The target is the DUF2147 domain-containing protein.

Target sequence: MKFRYLMGVMLCAVQSFSYAAEITGTWKAIDDKTGYARADVEISKLNDGTYQGKVVRIHAIPNRPAHTHCSKCKGALKDVPILGLSVLSGLKPNPEKKNEFINGSILDPLTGNIYKSKATLNSRGNVLTLRGYVGTPMLGRTVSWVKVE

Starting minibinder sequence: MNVANLSDKELKIIEKMIKKGLIDNGELFNILVKILVKMDEDPEEIQERKSKHVYKLVKAMPGAPEGILLIVKEHLPPEQ

Folding the sequences together gives this model.
Amino acid sequence: MKFRYLMGVMLCAVQSFSYAAEITGTWKAIDDKTGYARADVEISKLNDGTYQGKVVRIHAIPNRPAHTHCSKCKGALKDVPILGLSVLSGLKPNPEKKNEFINGSILDPLTGNIYKSKATLNSRGNVLTLRGYVGTPMLGRTVSWVKVE
Amino acid sequence: MNVANLSDKELKIIEKMIKKGLIDNGELFNILVKILVKMDEDPEEIQERKSKHVYKLVKAMPGAPEGILLIVKEHLPPEQ
Repeated sequence: MKFRYLMGVMLCAVQSFSYAAEITGTWKAIDDKTGYARADVEISKLNDGTYQGKVVRIHAIPNRPAHTHCSKCKGALKDVPILGLSVLSGLKPNPEKKNEFINGSILDPLTGNIYKSKATLNSRGNVLTLRGYVGTPMLGRTVSWVKVE
Repeated sequence: MNVANLSDKELKIIEKMIKKGLIDNGELFNILVKILVKMDEDPEEIQERKSKHVYKLVKAMPGAPEGILLIVKEHLPPEQ
């Protein structure tokens, strides 16, 4: 009779699912002044093991003009459409801190500014807290993205 | 004030400020994020208390933007 083996296998598989480490998918980037979603960003994992976020939808915010092109971006990104633009890149898991992602870059398409970034996923896996900074993370700004679904 | 662990007195102060328009939606979103992120690590009895705090803060708003509704969804009554 093999019922004891099957029950043990099912319990282990359920508890070991990688729910907490998963940041791929669609996220709403929340505007920290208004609480409205500014964009939908699709995070995917690249072949080099880093994560990239591309804008897949732009949202209107009440009483604010639509911003559809990166008019303040520099170089090859000058005036590119924001739809399809990579706004998050280079993030990789921190091997020493679960749910932390480090060594990334954030592009703010409103200002054209590029920041170093780290991110933390909450235990529930539905809030990604991103910190963009120049130099030290203590001199940075924090925004939150919320999982679609 | 530690917004992730509000006392009942602090909650009433924040509710009053929301009703008077002294806390904007972005500030409230950030407060709710801090509460919710910490809550998942709290003991169950603390989670239940904080869930009631979240509901009271959202109910004090004249209208909740999408970002707030997305993060508080499971702490509100189902909409019909």

All structures and binding outcomes here are computed predictions of the interface, and none has been tested by experiment.

Mutant 1 changes the binder's aspartate 24 to glycine, asparagine 25 to valine and glutamate 41 to arginine. Asp24, in a loop, grazes target Lys33; in helix 2, Asn25 rests against target Thr34 and Glu41 has no lasting contact with the target. Predicted binding is reduced, so the starting design remains the incumbent. The mutant has no reliable modelled placement on the target, and the loss cannot be divided among the three changes.

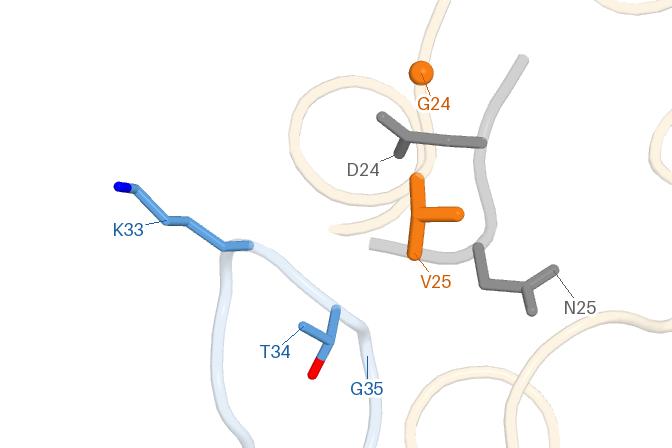
Asparagine 25 to valine and aspartate 24 to glycine near target Lys33, Thr34 and Gly35, with old side chains gray, new ones orange and target residues blue. The close-ups each come from a single predicted structure, whose polar contacts are dashed; some don't hold up in repeat predictions, and the text doesn't count them.

Mutant 2 changes proline 65 to threonine, glycine 67 to leucine and leucine 70 to glutamine. Loop residue Pro65 lies against target Gly35 and Tyr36. In helix 4, Gly67 shares a backbone hydrogen bond with target Gly35, and Leu70 contacts target Lys28 and Val146. The combination is predicted to impair binding, and its docking is uncertain. A leucine may crowd the close backbone approach at 67, and a glutamine may weaken nonpolar packing at 70, but neither is tested alone.

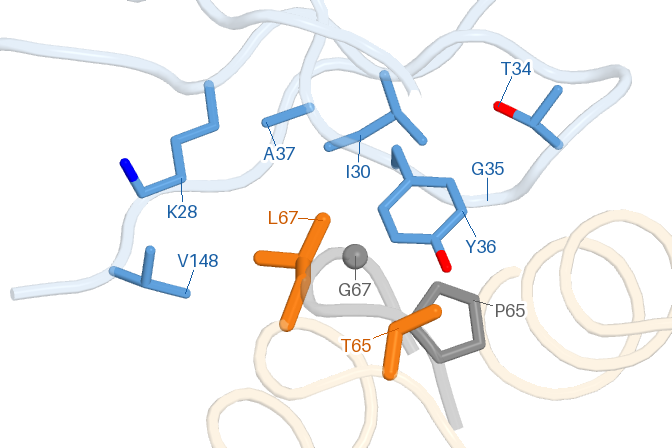
Glycine 67 to leucine and proline 65 to threonine, with target Ile30, Gly35 and Tyr36 among the residues drawn.

Mutant 3 combines glycine 26 to glutamine, glutamate 66 to tryptophan and glycine 67 to serine. Gly26 in helix 2 and Gly67 bond backbone to backbone with target Lys33 and Gly35, respectively, while Glu66 in helix 4 leans on target Lys28 and forms a salt bridge with it. Predicted affinity falls sharply. No dependable complex emerges, possibly because side chains now occupy two places where the backbones meet.

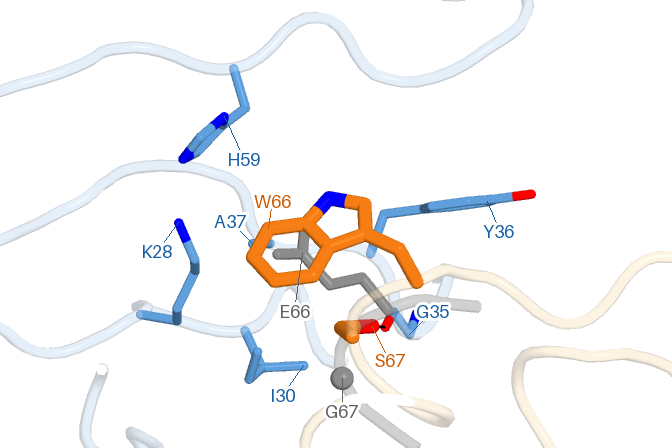
Glutamate 66 to tryptophan and glycine 67 to serine beside target Lys28, Gly35, Tyr36 and Ala37.

Mutant 4 carries phenylalanine 29 to aspartate, proline 65 to tryptophan and isoleucine 68 to asparagine. Phe29 reaches from helix 2 onto the target's strand residues Ile30, Ser144 and Val146. Pro65 sits on target Gly35 and Tyr36, and Ile68 in helix 4 brushes that same glycine. This is a much poorer predicted binder, with no trustworthy bound arrangement. Placing a charge against a largely nonpolar patch is a plausible cost, although the other changes may contribute.

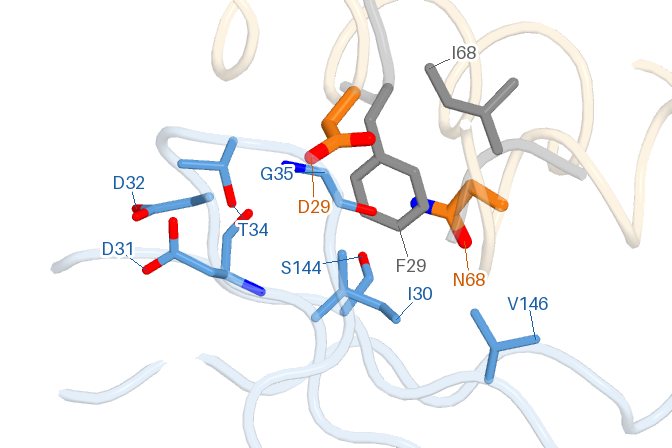
Phenylalanine 29 to aspartate and isoleucine 68 to asparagine, overlaid on the incumbent's pose near target Ile30, Gly35, Ser144 and Val146.

Mutant 5 changes only glutamate 66 to leucine, replacing the salt-bridge partner of target Lys28. It is predicted to bind more weakly. Its contacts cannot be read with confidence, but a hydrocarbon side chain probably suits the neighborhood of a lysine's positive charge less well than a carboxylate does.

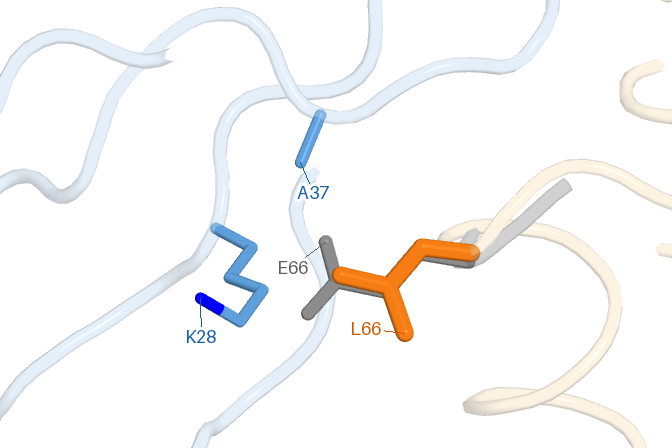
Glutamate 66 to leucine beside target Lys28 and Ala37.

Mutant 6 isolates glycine 26 to glutamine, where the binder's backbone hydrogen-bonds to that of target Lys33. Predicted binding is greatly reduced, and the binder finds no well-defined position. This change is therefore damaging even without its companions from mutant 3, perhaps because the target loop leaves too little room for it.

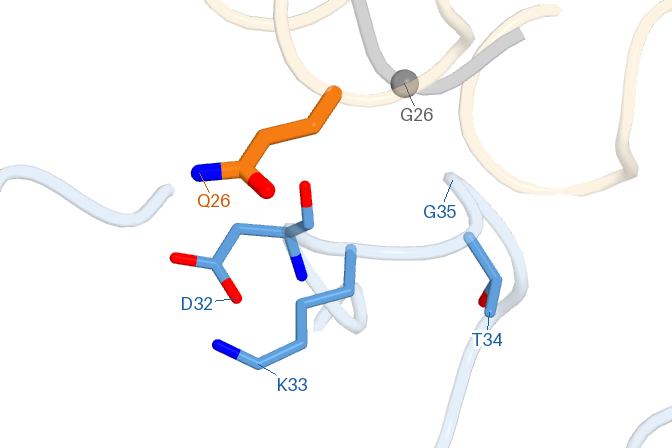
Glycine 26 to glutamine by the target loop from Asp32 to Gly35.

Mutant 7 changes glycine 26 to serine, putting a smaller side chain at the same contact with target Lys33. Predicted affinity falls, though less steeply than with glutamine. The placement is again uncertain, but the trend suggests a space in which even a short side chain carries a cost.

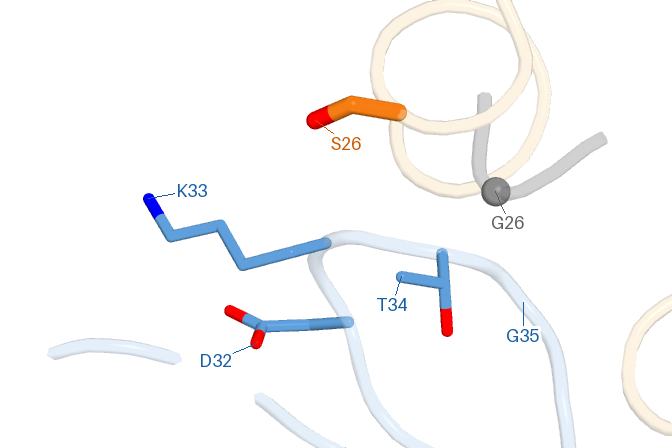
Glycine 26 to serine with target Asp32, Lys33, Thr34 and Gly35.

Mutant 8 changes proline 65 to serine, in the loop that rests on target Gly35 and Tyr36. Predicted binding is greatly improved, and this mutant becomes the incumbent. Ser65 keeps both contacts and adds a hydrogen bond to the backbone of target Gly35. Proline cannot donate a hydrogen bond, so serine's ability to do so likely helps, as may its greater backbone freedom.

The wider interface also shifts. Binder Val33, Val37 and Glu66 gain packing against target Ser144, Val127 and Tyr36, respectively. Binder Gly26 loses its bond to target Lys33, and binder Phe29 and Glu66 ease their packing off target Val146 and Lys28. Some of the gain may come from this resettling.

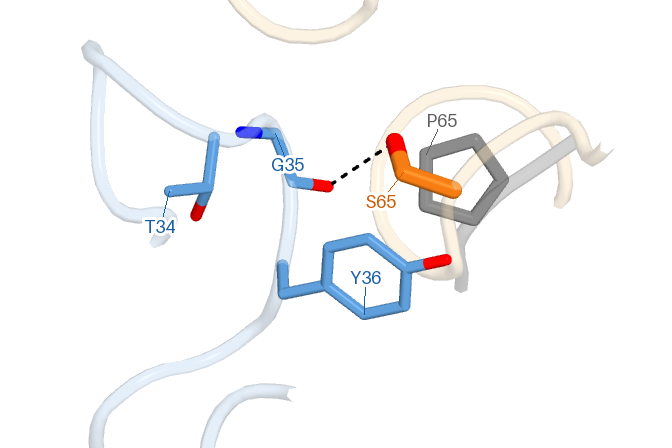
Proline 65 to serine beside target Thr34, Gly35 and Tyr36.

Mutant 9 changes glycine 26 to glutamate. In the new incumbent, Gly26 only skims the target loop from Asp32 to Gly35. The change is predicted to impair binding severely and leaves no credible docking. Repulsion from target Asp32 could play a part, but neutral side chains also fare poorly here, making lack of space the simpler inference.

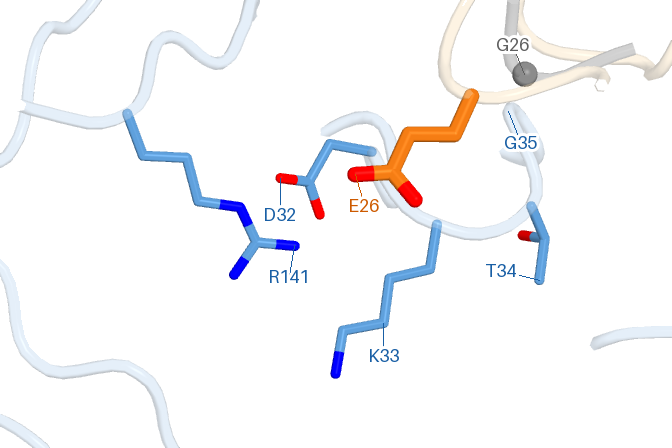
Glycine 26 to glutamate with target Asp32 through Gly35 and Arg141.

Mutant 10 changes serine 65 to valine, replacing the residue that touches target Gly35 and Tyr36 and bonds to the Gly35 backbone. The result is a poorer predicted binder. Val65 retains the packing but loses the hydrogen bond, which supports the idea that serine's hydroxyl gives it an advantage over both valine and proline.

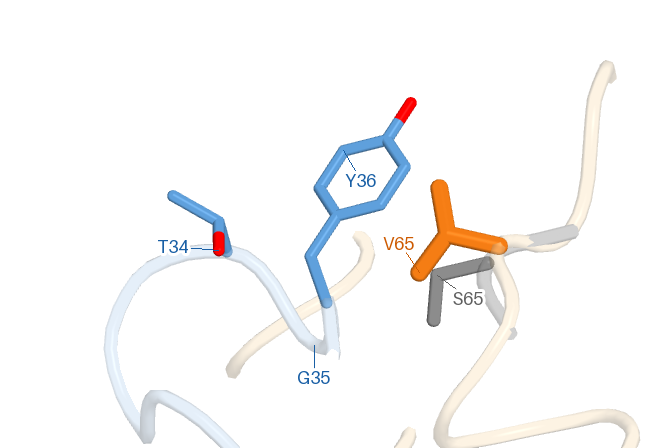
Serine 65 to valine beside target Thr34, Gly35 and Tyr36.

Mutant 11 changes glutamate 74 to glutamine in helix 4, where the incumbent's Glu74 uses its backbone to hydrogen-bond with target Arg124. Predicted affinity rises, and the change is carried forward. Gln74 keeps that bond and adds others to target Asn126 and the backbone of target Lys147. An amide can donate hydrogen bonds where a carboxylate only accepts them, which probably suits these partners. Elsewhere, binder His75 gains a bond to target Asn126, and binder Phe29 settles against target Gly35 and Val146.

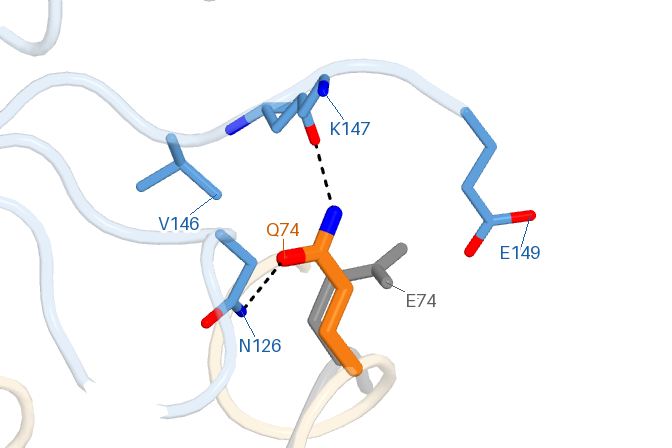
Glutamate 74 to glutamine near target Asn126, Val146, Lys147 and Glu149.

Mutant 12 combines leucine 22 to lysine, isoleucine 71 to leucine and histidine 75 to phenylalanine. Loop residue Leu22 has no regular target partner. In helix 4, Ile71 presses on target Val146, while His75 lies against target Arg124 and Asn126 and hydrogen-bonds to the latter. The mutant is predicted to bind far more weakly.

Lys22 remains unengaged, Leu71 merely grazes target Val127 and Val146, and Phe75 keeps only a faint contact with target Arg124. Helix 2 contacts rearrange too: Val37 leaves target Asn122 and Val127, which binder Asp40 and Leu36 take up, respectively. Losing isoleucine's shape and histidine's polar ring could both matter, but their effects are not separated.

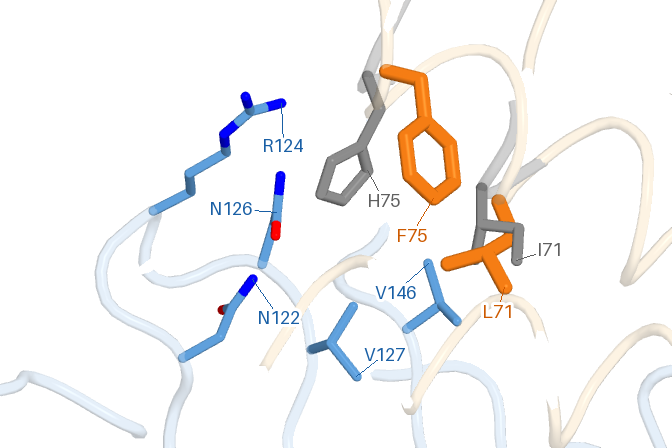
Histidine 75 to phenylalanine and isoleucine 71 to leucine near target Arg124, Asn126, Val127 and Val146.

Mutant 13 changes leucine 36 to phenylalanine, valine 37 to asparagine and glutamate 66 to aspartate. In helix 2, Leu36 makes no consistent target contact and Val37 meets target Asn122 and Val127. Glu66 pairs with target Lys28, touches target Tyr36 and bonds to the backbone of target Ala37. Predicted binding is essentially unchanged, and the incumbent stays.

Phe36 finds no partner, Asn37 trades packing for a hydrogen bond to target Asn122, and Asp66 keeps all but the salt bridge. Binder His75 also loses its hold on target Asn126, and binder Phe29 its contact with target Gly35. Gains and losses may be cancelling.

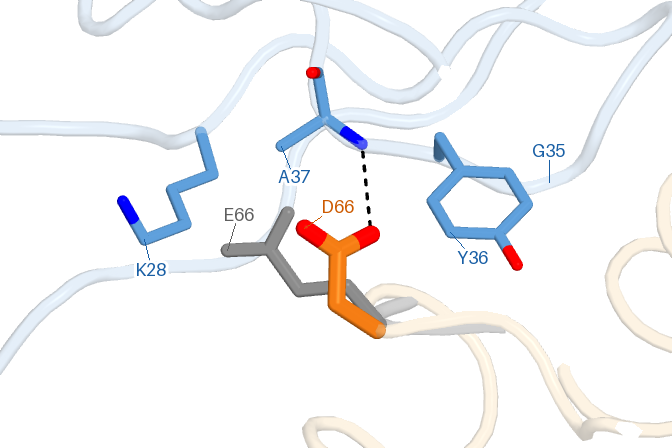
Glutamate 66 to aspartate with target Lys28, Gly35, Tyr36 and Ala37.

Mutant 14 changes leucine 11 to phenylalanine, aspartate 24 to threonine and glutamate 66 to aspartate. Leu11 in helix 1 has no stable target contact, Asp24 brushes target Lys33, and Glu66 engages target Lys28, Tyr36 and Ala37 as before. This mutant is predicted to bind more tightly, and all three changes enter the incumbent.

Phe11 still lacks a partner, Thr24 remains marginal, and Asp66 again holds target Tyr36 and the Ala37 backbone without the salt bridge. These contacts do not explain the gain, and no single change can be credited. They do suggest that the salt bridge is dispensable in this background.

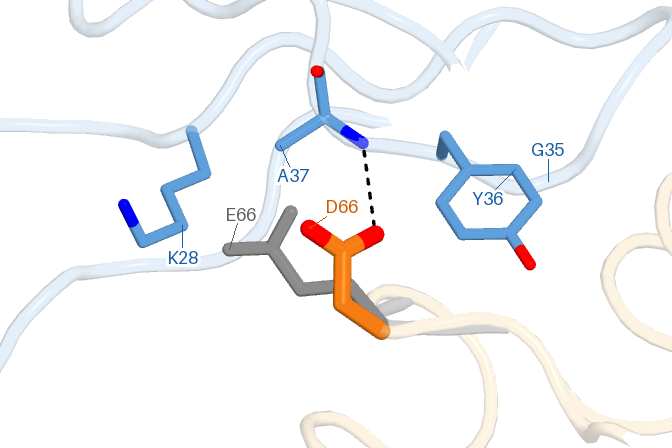
Glutamate 66 to aspartate in mutant 14, near target Lys28 and Gly35 through Ala37.

Mutant 15 changes phenylalanine 29 to asparagine, at the ring that covers target Ile30, Ser144 and Val146. Predicted binding is reduced. Asn29 rests only on target Gly35, and is presumably too short and polar to cover the strand surface.

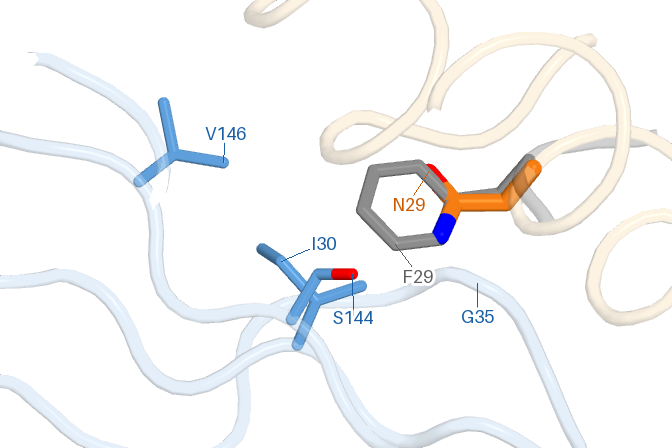
Phenylalanine 29 to asparagine with target Ile30, Gly35, Ser144 and Val146.

Mutant 16 changes phenylalanine 29 to isoleucine, over the same three target residues. Predicted affinity drops steeply. Ile29 reaches only target Ile30, and binder His75 loses its packing against target Asn126. Hydrophobicity alone seems insufficient, with the ring's breadth probably needed to span the patch. The contacts leave it unclear why isoleucine fares worse than asparagine.

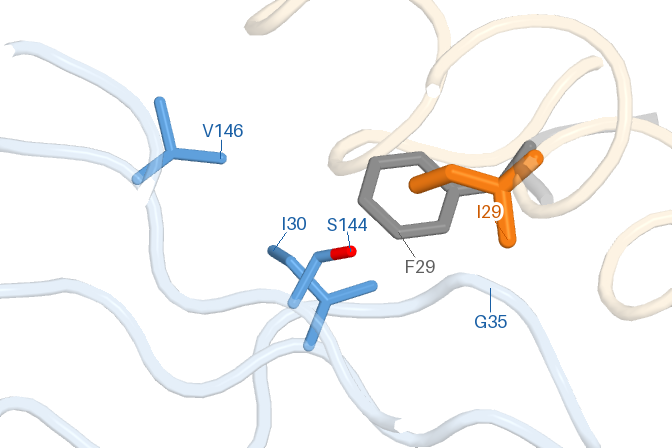
Phenylalanine 29 to isoleucine with target Ile30, Gly35, Ser144 and Val146.

Mutant 17 changes asparagine 25 to valine, at a residue that now lightly touches target Thr34, Gly35 and Tyr36. The change is predicted to impair binding. Val25 skims only target Thr34, and binder Phe29 loses contact with target Val146. A branched nonpolar residue may seat the beginning of helix 2 less well, which could also contribute to the result for mutant 1.

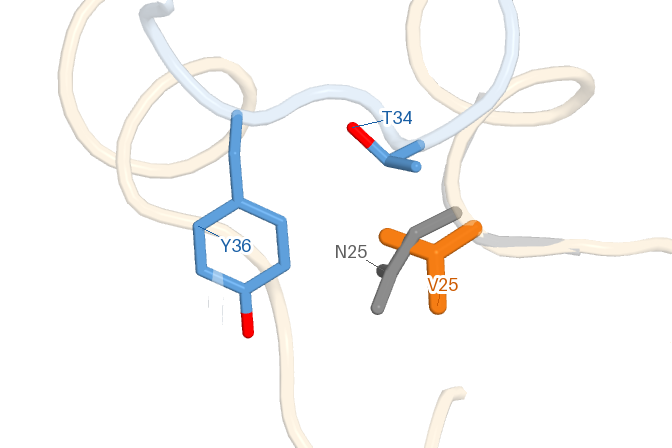
Asparagine 25 to valine beside target Thr34 and Tyr36.

The best design in the series is mutant 14, a far better predicted binder than the start, with a confidently modelled interface. It carries leucine 11 to phenylalanine, aspartate 24 to threonine, proline 65 to serine, glutamate 66 to aspartate and glutamate 74 to glutamine.

Final sequence: MNVANLSDKEFKIIEKMIKKGLITNGELFNILVKILVKMDEDPEEIQERKSKHVYKLVKAMPGASDGILLIVKQHLPPEQ

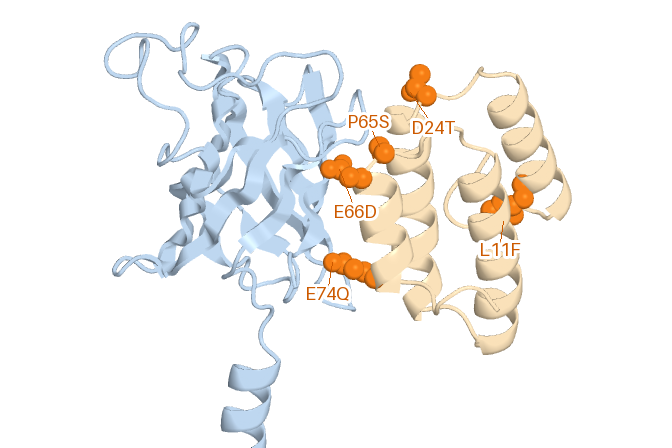
The whole final complex, with the target pale blue, the binder pale orange and the side chains that differ from the start as orange spheres.

The predictions favor a binder that covers the target's strands with nonpolar side chains and meets its loops with hydrogen bonds. The clearest preferences are for an aromatic Phe29 across target Ile30, Ser144 and Val146, a small hydroxyl-bearing Ser65 at the backbone of target Gly35, and an amide, Gln74, reaching target Asn126 and Lys147.

Other positions support the modelled interface, though their individual contributions are less certain. Binder Val33, Val37, Leu70 and Ile71 supply aliphatic packing around target Ser144, Val127 and Val146. Binder Asp40 forms a salt bridge with target Arg124, binder His75 bonds to target Asn126, and binder Gly67 meets target Gly35 backbone to backbone. Either acidic residue is accommodated at binder position 66, beside target Tyr36 and Ala37.

The predictions argue against adding a side chain at binder Gly26, trading the ring at 29 for a smaller residue, using proline or valine at 65, or placing valine at 25 or leucine at 66. Replacements at 67, 70, 71 and 75 also warrant caution, although the evidence against them comes only from combined changes.